# Recognition of CheD by a nanobody

The target is the probable chemoreceptor glutamine deamidase CheD, from a protein family involved in chemotaxis. The site considered here combines an exposed strand edge, a neighbouring helical surface and loops bearing charged side chains. Every structure and binding effect described below comes from computation, not measurement.

Target sequence: MDASSAGRIRVGVADMAVTADGRPIVTSGLGSCVAIAVHDGSGVAGLLHAMLPEAPPDVDQPPKYVDSGVDALLSELRSLGADPDGYTAKVAGGASMLDLGNGSPVGDKNVAAAKSVLSEVGMTVAAAETGGEAGRSVTLDSRTGALTIKRVDSEETTI

Starting nanobody: EVQLLESGGGLVQAGDSLRLSCAASGRTSSIKSMGWFRQAPGKEREFVAAIGWRTGITYYADSVKGRFTISRDNAKNTVYLQMNSLKPEDTAIYYCAAAHAIILSSNKAAENFDYWGQGTQVTVSS

Backbone model:
């Protein structure tokens, strides 16, 4: 029983957090970035906010990239005793933002990388809210695995 | 229930190195990650580095990458910050922090940390 049940854990861009203490994990600013949520079915959960699909060979910021970020996320879930047989993965973000003149589908690449990386470790995406043109923020209920997504100019959805 | 005690601060010249230590005592089994923050006069407290307690996975603020190294000694419940190539801009009170969750964050995550040390002064003269 941890003391901080009233607070939220806030995850910034290129960051991640993992908890077993029941606090929700929130992140905002999901334009072309993706949030990847993993919950083990028993109250261990993590949220990754990745910016780019693939890490360079000498990565020093694992959460910045989908592949290295998922590796770090799963490693930290295991360090808290998560049951990998119970893992559920959910993905949000990957919008096609108007960029600085040279359109790059970074959002689509991030979503594809999330699906590919999770598949390589034996997981499928159980639910997703990706693409489009709107920025998002998400709240992961670390107790249940519910992922609530708020889009600019839209109703919340929970997946 | 967790107490954090920093040590190793001091006055050094630009280009020097300094190593900070933070010893945790009390209910240390509740700690899942530890980190360092700093606060320069008149400025907000800012993130420096964090480490996952069991995994050793580290994360650094952009301003210190390549110069600072966070490490831990789990047997001693101690985290270290090796600060190389110090600059006057690194002058600050350095605070150790600990969290019940795994917090690997490059920013503004001070509110995610549950316990704080008293701070140790680092002064870098030009």
């Amino acid at each position: 029983m941890d003391a901080s049940s009233a607070g939220r854990i806030r995850v910034g861009v290129a960051d991640m957090a993992v908890t077993a203490d029941g606090r929700p994990i929130v992140t905002s600013g999901l334009g072309s970035c993706v949030a990847i949520a993993v919950h083990d079915g028993s109250g261990v959960a993590g949220l990754l906010h990745a910016m780019l699909p693939e890490a360079p060979p000498d990565v020093d910021q694992p959460p910045k990239y989908v592949d290295s970020g998922v590796d770090a996320l799963l490693s930290e879930l295991r360090s808290l005793g998560a049951d990998p047989d119970g893992y559920t993965a959910k993905v949000a973000g990957g919008a096609s933002m108007l960029d600085l003149g040279n359109g790059s589908p970074v959002g689509d690449k991030n979503v594809a990388a999330a699906k590919s990386v999770l598949s390589e470790v034996g997981m499928t995406v159980a639910a997703a809210e990706t693409g489009g043109e709107a920025g998002r923020s998400v709240t992961l209920d670390s107790r249940t695995g519910a992922l609530t997504i708020k889009r600019v100019d839209s109703e919340e959805t929970t997946i | 229930e967790v107490q954090l005690l920093e040590s190793g601060g001091g006055l050094v010249q630009a280009g020097d190195s300094l190593r900070l230590s933070c010893a945790a005592s009390g209910r240390t089994s509740s700690i899942k990650s530890m980190g360092w923050f700093r606060q320069a006069p008149g400025k907000e407290r800012e993130f420096v580095a964090a480490i996952g307690w069991r995994t050793g996975i580290t994360y650094y603020a952009d301003s210190v990458k390549g110069r600072f190294t966070i490490s831990r000694d789990n047997a001693k419940n101690t985290v270290y910050l090796q600060m190389n190539s110090l600059k006057p801009e690194d002058t600050a009170i350095y605070y150790c922090a600990a969290a019940h969750a795994i917090i690997l964050s490059s920013n503004k995550a001070a509110e995610n940390f549950d316990y704080w040390g008293q701070g140790t002064q680092v002064t870098v003269s030009s």

Both chains are numbered sequentially, without an antibody numbering scheme. The nanobody's CDR3 loop pairs with the backbone of CheD M16 and V18, while CDR2 lies against the helix carrying CheD E76 and S79. All substitutions are in the nanobody. Each mutant is built from and compared with the current lead, the best design so far, which is initially the starting nanobody.

## CDR3 along the strand edge

The first mutant carries S105N, replacing a serine that rests against CheD D15 and hydrogen-bonds to it. In our computational screen, S105N is predicted to weaken binding. The asparagine retains a backbone hydrogen bond to D15, but nanobody L104 loses its backbone pairing with CheD M16. The larger amide probably fits less well than a hydroxyl and disturbs the adjoining chain.

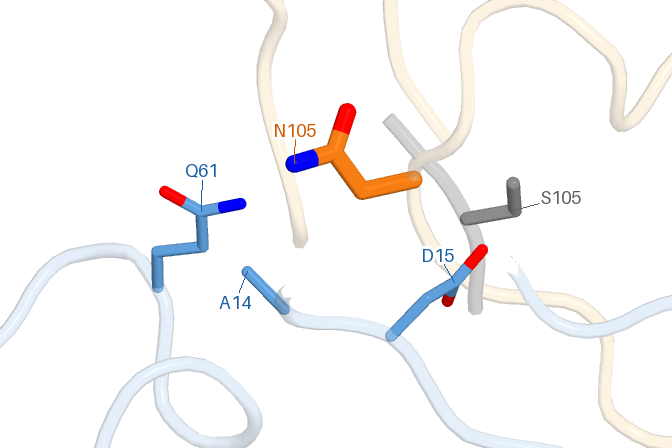
S105N beside CheD A14, D15 and Q61, with the old side chain gray, the new one orange and target residues blue. The close-ups each come from a single predicted structure, whose polar contacts are dashed; the text counts only contacts that most of the models share.

The next mutant combines I102T, S105D, S106Y and N112I. Nanobody I102 pairs with the backbone of CheD V18 and nestles against target V18, E76 and L80; both serines hydrogen-bond to CheD D15; and N112 contacts CheD I9 and R10. This variant should bind far less tightly than the current lead, and it yields no reliable bound arrangement. Lost nonpolar contact and a new acid beside target D15 are plausible causes, but their effects cannot be separated.

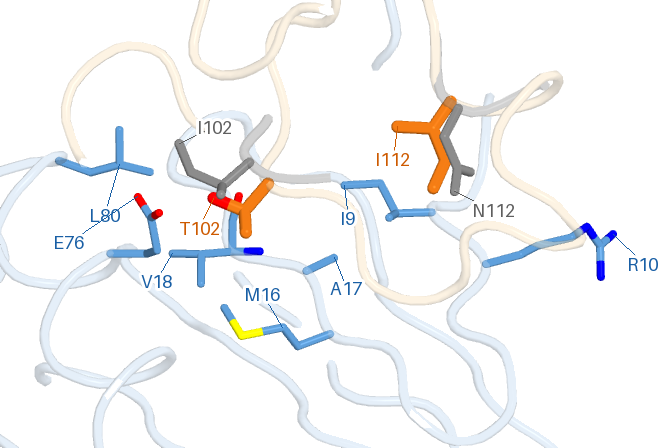
I102T and N112I, overlaid on the earlier design's pose, near CheD I9, R10, V18, E76 and L80.

## Polar contacts in CDR2 and CDR3

R54I replaces a CDR2 arginine that lies against CheD S79 and hydrogen-bonds to its backbone. Should this substitution be made, recognition is predicted to improve greatly, and the mutant becomes the current lead. Isoleucine keeps the contact with S79 without the hydrogen bond. Elsewhere, nanobody Y59 gains a hydrogen bond to CheD D15, and nanobody Y60 and D62 bond to CheD Q61, although L104 leaves target E76. A compact, uncharged side chain may let this whole stretch settle more favorably.

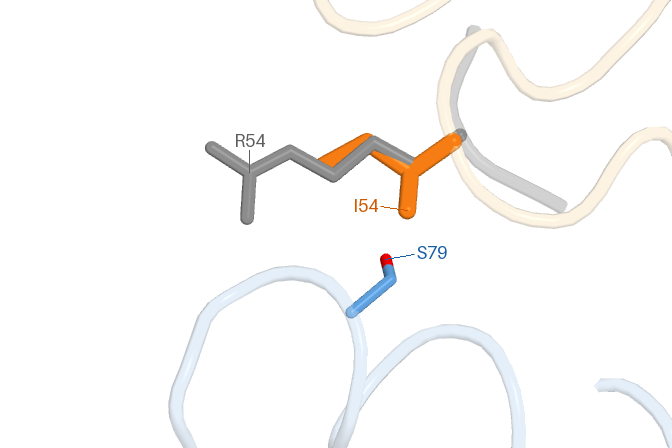
R54I beside CheD S79.

S105G removes the serine side chain that meets CheD D15. The screen predicts much weaker binding. Glycine makes a backbone hydrogen bond to D15, but nanobody Y59 loses its hydrogen bonds to target A14 and D15 and its packing against target Q61. In this setting, the serine appears to organize a polar network shared by both loops.

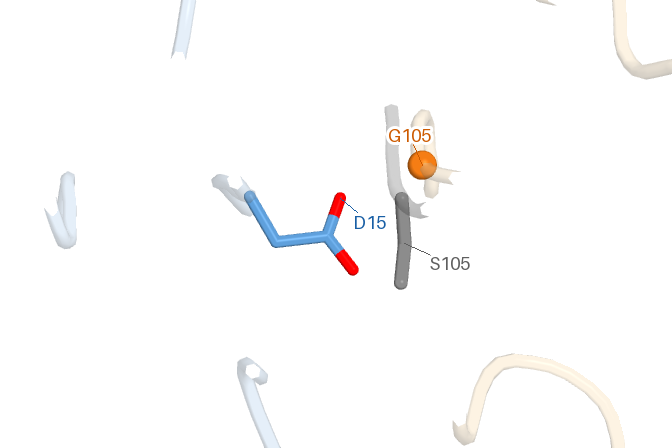
S105G beside CheD D15.

## The helix face

I57S puts a small polar residue in place of an isoleucine that covers CheD A72 and E76. The variant should bind much less tightly than the current lead. Serine only grazes E76, and hydrogen bonds disappear between nanobody Y59 and target A14 and D15, and between nanobody Y60 and target Q61. Even a glutamate offers nonpolar surface along its side chain, and packing there probably steadies CDR2.

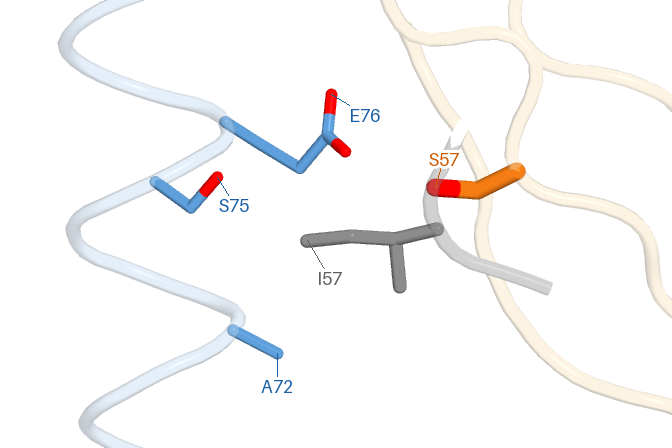
I57S near CheD A72, S75 and E76.

I57F exchanges the same isoleucine, lying on CheD A72 and E76, for an aromatic residue. With this change, recognition is expected to deteriorate sharply. Despite its size, phenylalanine makes as little contact as serine, and the same hydrogen bonds are lost. The contact therefore seems to depend on isoleucine's shape as well as its hydrophobicity.

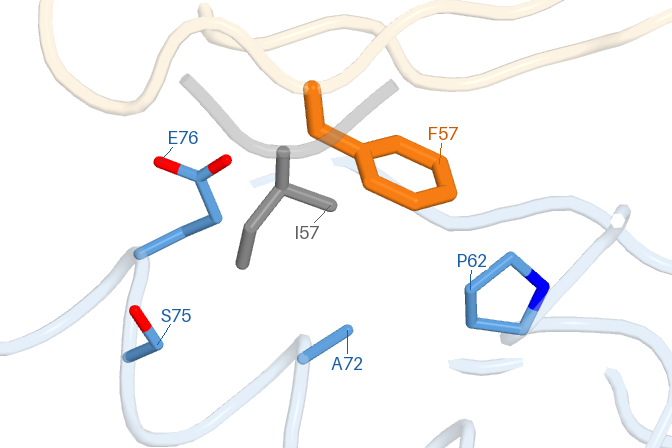
I57F near CheD P62, A72, S75 and E76.

G52I adds a branched side chain where a CDR2 glycine only just reaches CheD E76. In the screen, it is predicted to weaken binding severely, and no dependable complex emerges. Isoleucine may crowd the interface or disfavor a backbone shape that glycine permits. A residue with little contact does not necessarily have room to grow.

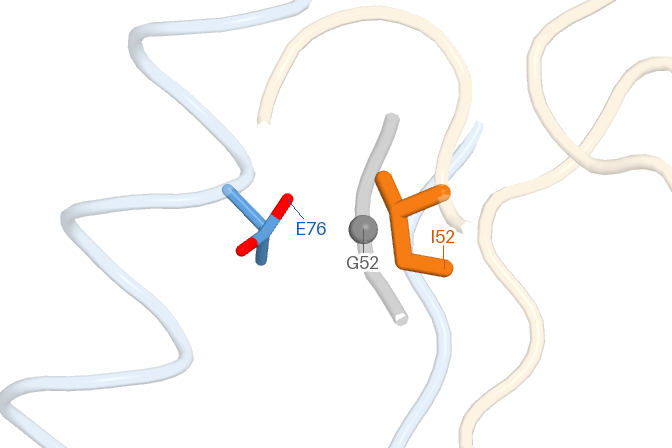
G52I beside CheD E76.

L104R alters the CDR3 leucine that leans on CheD M16 and pairs with its backbone. This mutant should hold the target far less tightly than the current lead. Its placement on CheD is uncertain, but a likely difficulty is burying a long, charged side chain against methionine, a cost that nearby target E76 apparently does not repay.

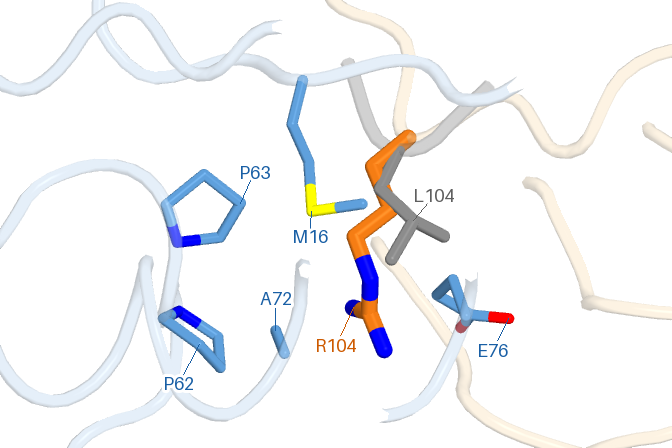
L104R among CheD M16, P62, P63, A72 and E76.

## Between the strand and the proline pair

T58A shortens a CDR2 threonine that has only glancing contact with CheD D60 and P62. Should it be made, recognition is predicted to improve, so it joins R54I in the current lead. Alanine brushes the same residues just as lightly, and the contacts do not explain the gain.

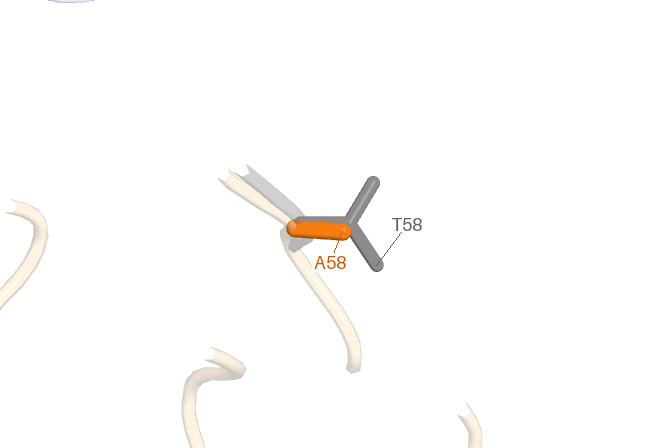
T58A, with no target residue close enough to be drawn.

S105Q places a longer amide where serine hydrogen-bonds to CheD D15. The screen predicts a large loss of binding and finds no trustworthy bound structure. Together with the asparagine mutant, this suggests that hydrogen-bonding ability cannot make up for extra bulk here.

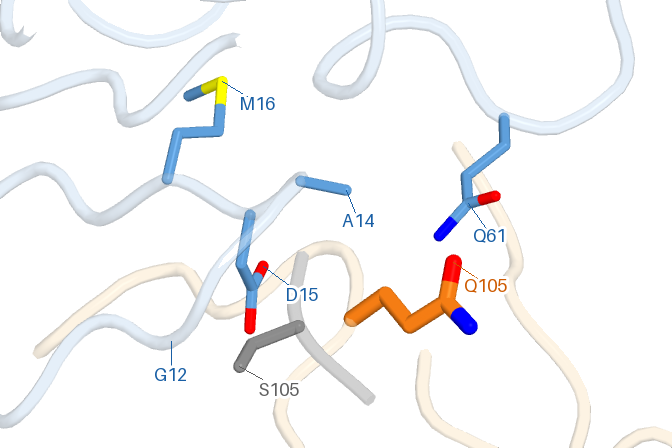
S105Q near CheD G12, A14, D15, M16 and Q61.

## The flanks of CDR3

K108P replaces a lysine that has no persistent contact with CheD. The variant should bind less tightly than the current lead. Proline also stays off the target, yet contacts change elsewhere: nanobody A101 reaches CheD I9 and L104 regains CheD E76, while nanobody T55 loses target S75 and I57 loses target A72 and E76. Proline restricts the backbone, and a reshaped CDR3 may ease CDR2 away from the helix.

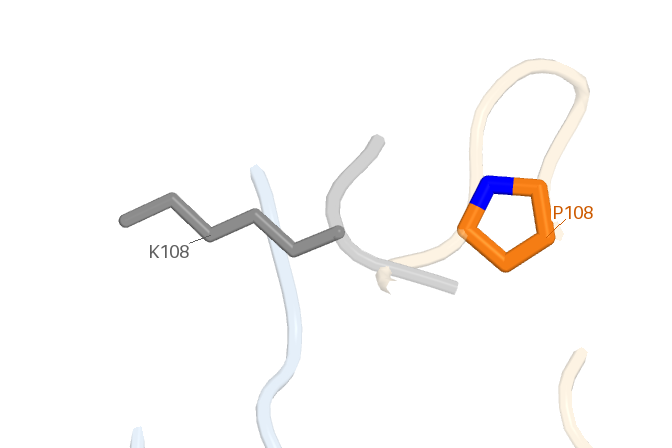
K108P, with the old binder overlaid on the new pose and no target residue close enough to be drawn.

E111S removes a glutamate that forms a salt bridge with CheD R10. With this substitution, modelled recognition deteriorates greatly. Serine scarcely reaches the arginine, the nanobody shifts, and its T55 and I57 lose packing against the helix. The charge pair probably helps orient the binder as a whole.

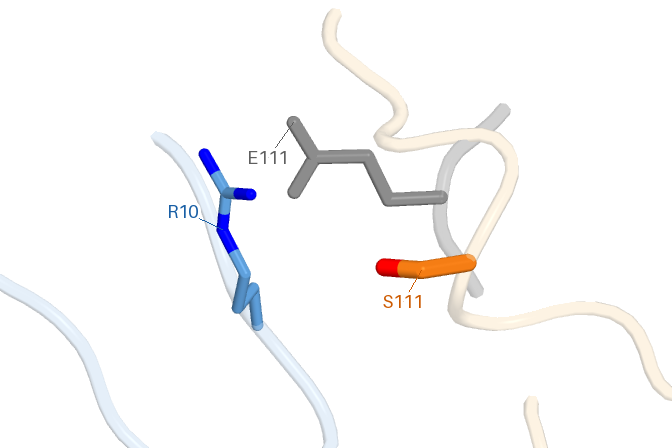
E111S beside CheD R10.

A101V enlarges an alanine that sits against CheD T19. In our screen, it is predicted to weaken binding greatly. Valine keeps that contact and adds CheD I9, but nanobody T55 and I57 lose target S75 and E76, respectively, and nanobody Y60 loses a backbone pairing with target D60. The added bulk may act as a wedge, gaining local contact at the expense of the fit farther away.

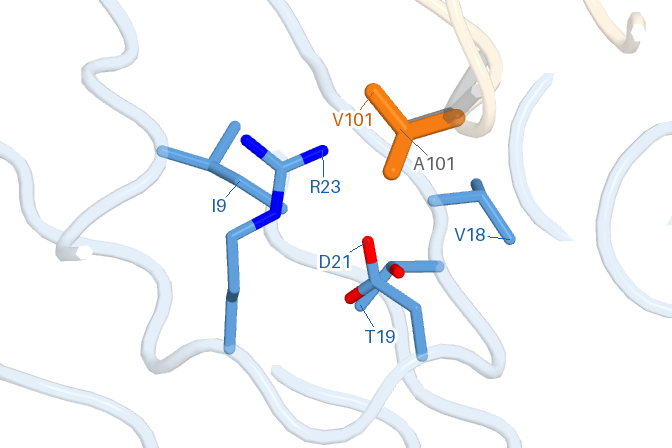
A101V among CheD I9, V18, T19, D21 and R23.

## Across both binding loops

I57W, A58D, I102T and Y115S are made together. Nanobody I57 rests on CheD A72 and E76, A58 skims CheD D60 and P62, I102 spans CheD V18, E76 and L80, and Y115 has no lasting target contact. The mutant should bind far less tightly than the current lead, and it cannot be placed with confidence. Bulk at position 57, an acid near target D60 and reduced nonpolar surface at position 102 could each contribute.

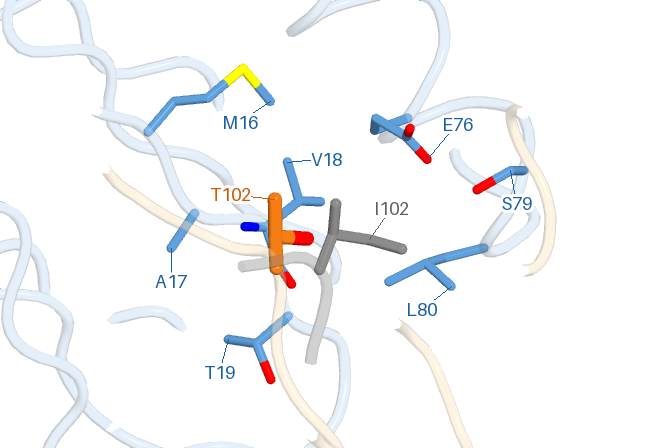
I102T, overlaid on the earlier design's pose, near CheD M16, V18, E76 and L80.

Another mutant combines I54S, Y59F, A101D and N112W. Nanobody I54 touches CheD S79; Y59 hydrogen-bonds to target A14 and D15 and lies against target Q61 and P63; A101 meets CheD T19; and N112 contacts CheD I9 and the backbone of R10. Should these changes be made, recognition is expected to deteriorate severely. No reliable complex is obtained. Loss of the tyrosine hydroxyl and crowding along the strands are reasonable suspects, though neither is tested alone.

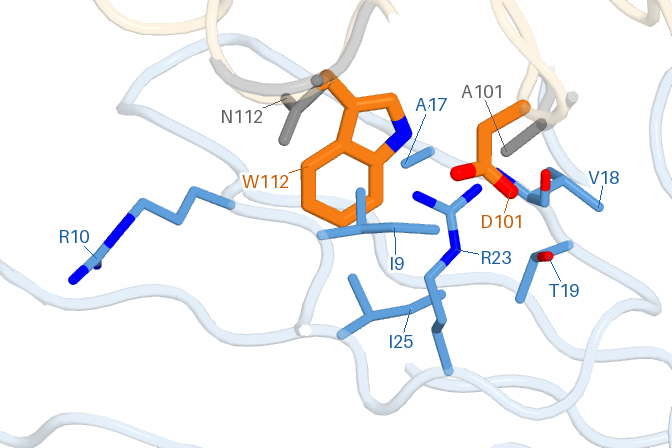
N112W and A101D, overlaid on the earlier design's pose, near CheD I9, R10, T19 and R23.

Y59N, H100Y, I102W and D114N change that same tyrosine, a histidine at the fringe of CheD D21 and R23, the isoleucine on CheD V18, E76 and L80, and an aspartate salt-bridged to CheD R23. The screen predicts much weaker binding, again without a well-defined complex. Tryptophan may overfill the space between strand and helix while the asparagines give up aromatic packing and a charge pair, but no single cause can be assigned.

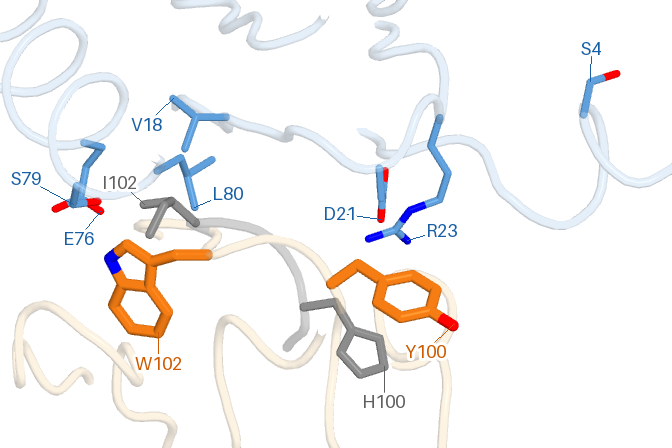
I102W and H100Y near CheD V18, D21, R23, E76 and L80.

I57S, H100E, S105G and K108P are also combined. In the current lead, I57 covers CheD A72 and E76, H100 lightly touches CheD D21 and R23, S105 hydrogen-bonds to CheD D15, and K108 has no stable partner. This variant should bind more tightly than the current lead, and it takes its place.

Nanobody S57 only grazes target E76, E100 sits near the like charge of target D21, and G105 and P108 make slight contact around target D15. Nanobody Y59 loses its hydrogen bonds to CheD A14 and D15, and T55 leaves CheD S75. In return, Y59 packs against target P62, L104 regains target E76, and nanobody S106 hydrogen-bonds to the backbone of target V13.

I57S, S105G and K108P are each predicted to weaken binding when made singly in earlier backgrounds. Glycine's flexibility and proline's constraint may together permit a CDR3 shape that suits the target backbone. H100E is never tested alone, so its share is unknown, and the gain belongs to the combination.

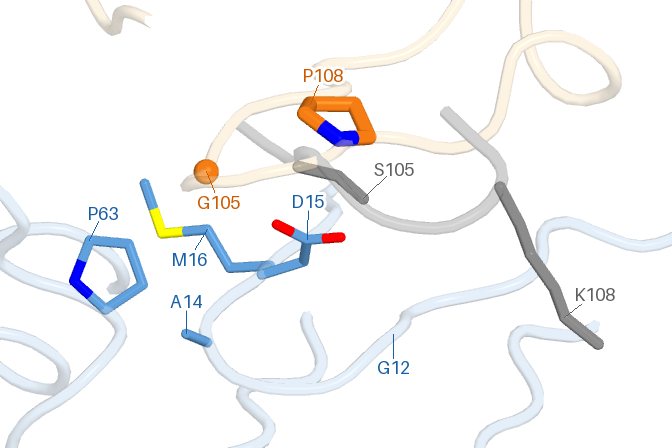
S105G and K108P near CheD G12, A14, D15, M16 and P63.

## The interface as a whole

This last mutant is the best design overall, carrying R54I, I57S, T58A, H100E, S105G and K108P. It is predicted to bind far better than the starting nanobody, and its interface is modelled with confidence.

Final sequence: EVQLLESGGGLVQAGDSLRLSCAASGRTSSIKSMGWFRQAPGKEREFVAAIGWITGSAYYADSVKGRFTISRDNAKNTVYLQMNSLKPEDTAIYYCAAAEAIILGSNPAAENFDYWGQGTQVTVSS

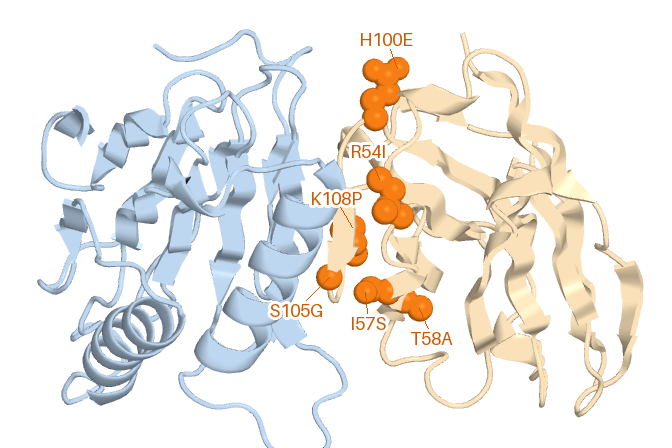
The final complex, with CheD pale blue, the nanobody pale orange and side chains that differ from the start shown as orange spheres.

The predictions favor a binder that pairs its backbone with the CheD strand edge while covering the adjacent helix. Aliphatic nanobody residues I102 and L104 do both, with a small alanine preferred at position 101. Nanobody S106, N107 and N112 extend the hydrogen bonding along the target. In CDR2, isoleucine is favored over arginine at position 54 and alanine over threonine at 58, while T55 hydrogen-bonds to CheD E76 and aromatic Y59 covers CheD P62 and P63. Acidic side chains suit the target's arginines: nanobody D114 pairs with CheD R23, and glutamate is favored over serine at 111, although its bridge to CheD R10 is not among the final contacts.

The predictions argue against added bulk at nanobody positions 52, 101 and 105, an aromatic ring at 57 and arginine at 104. For single substitutions, they favor keeping I57, S105 and K108. Serine, glycine and proline at those positions are favored only in the combination that includes E100, so that set is best carried over whole.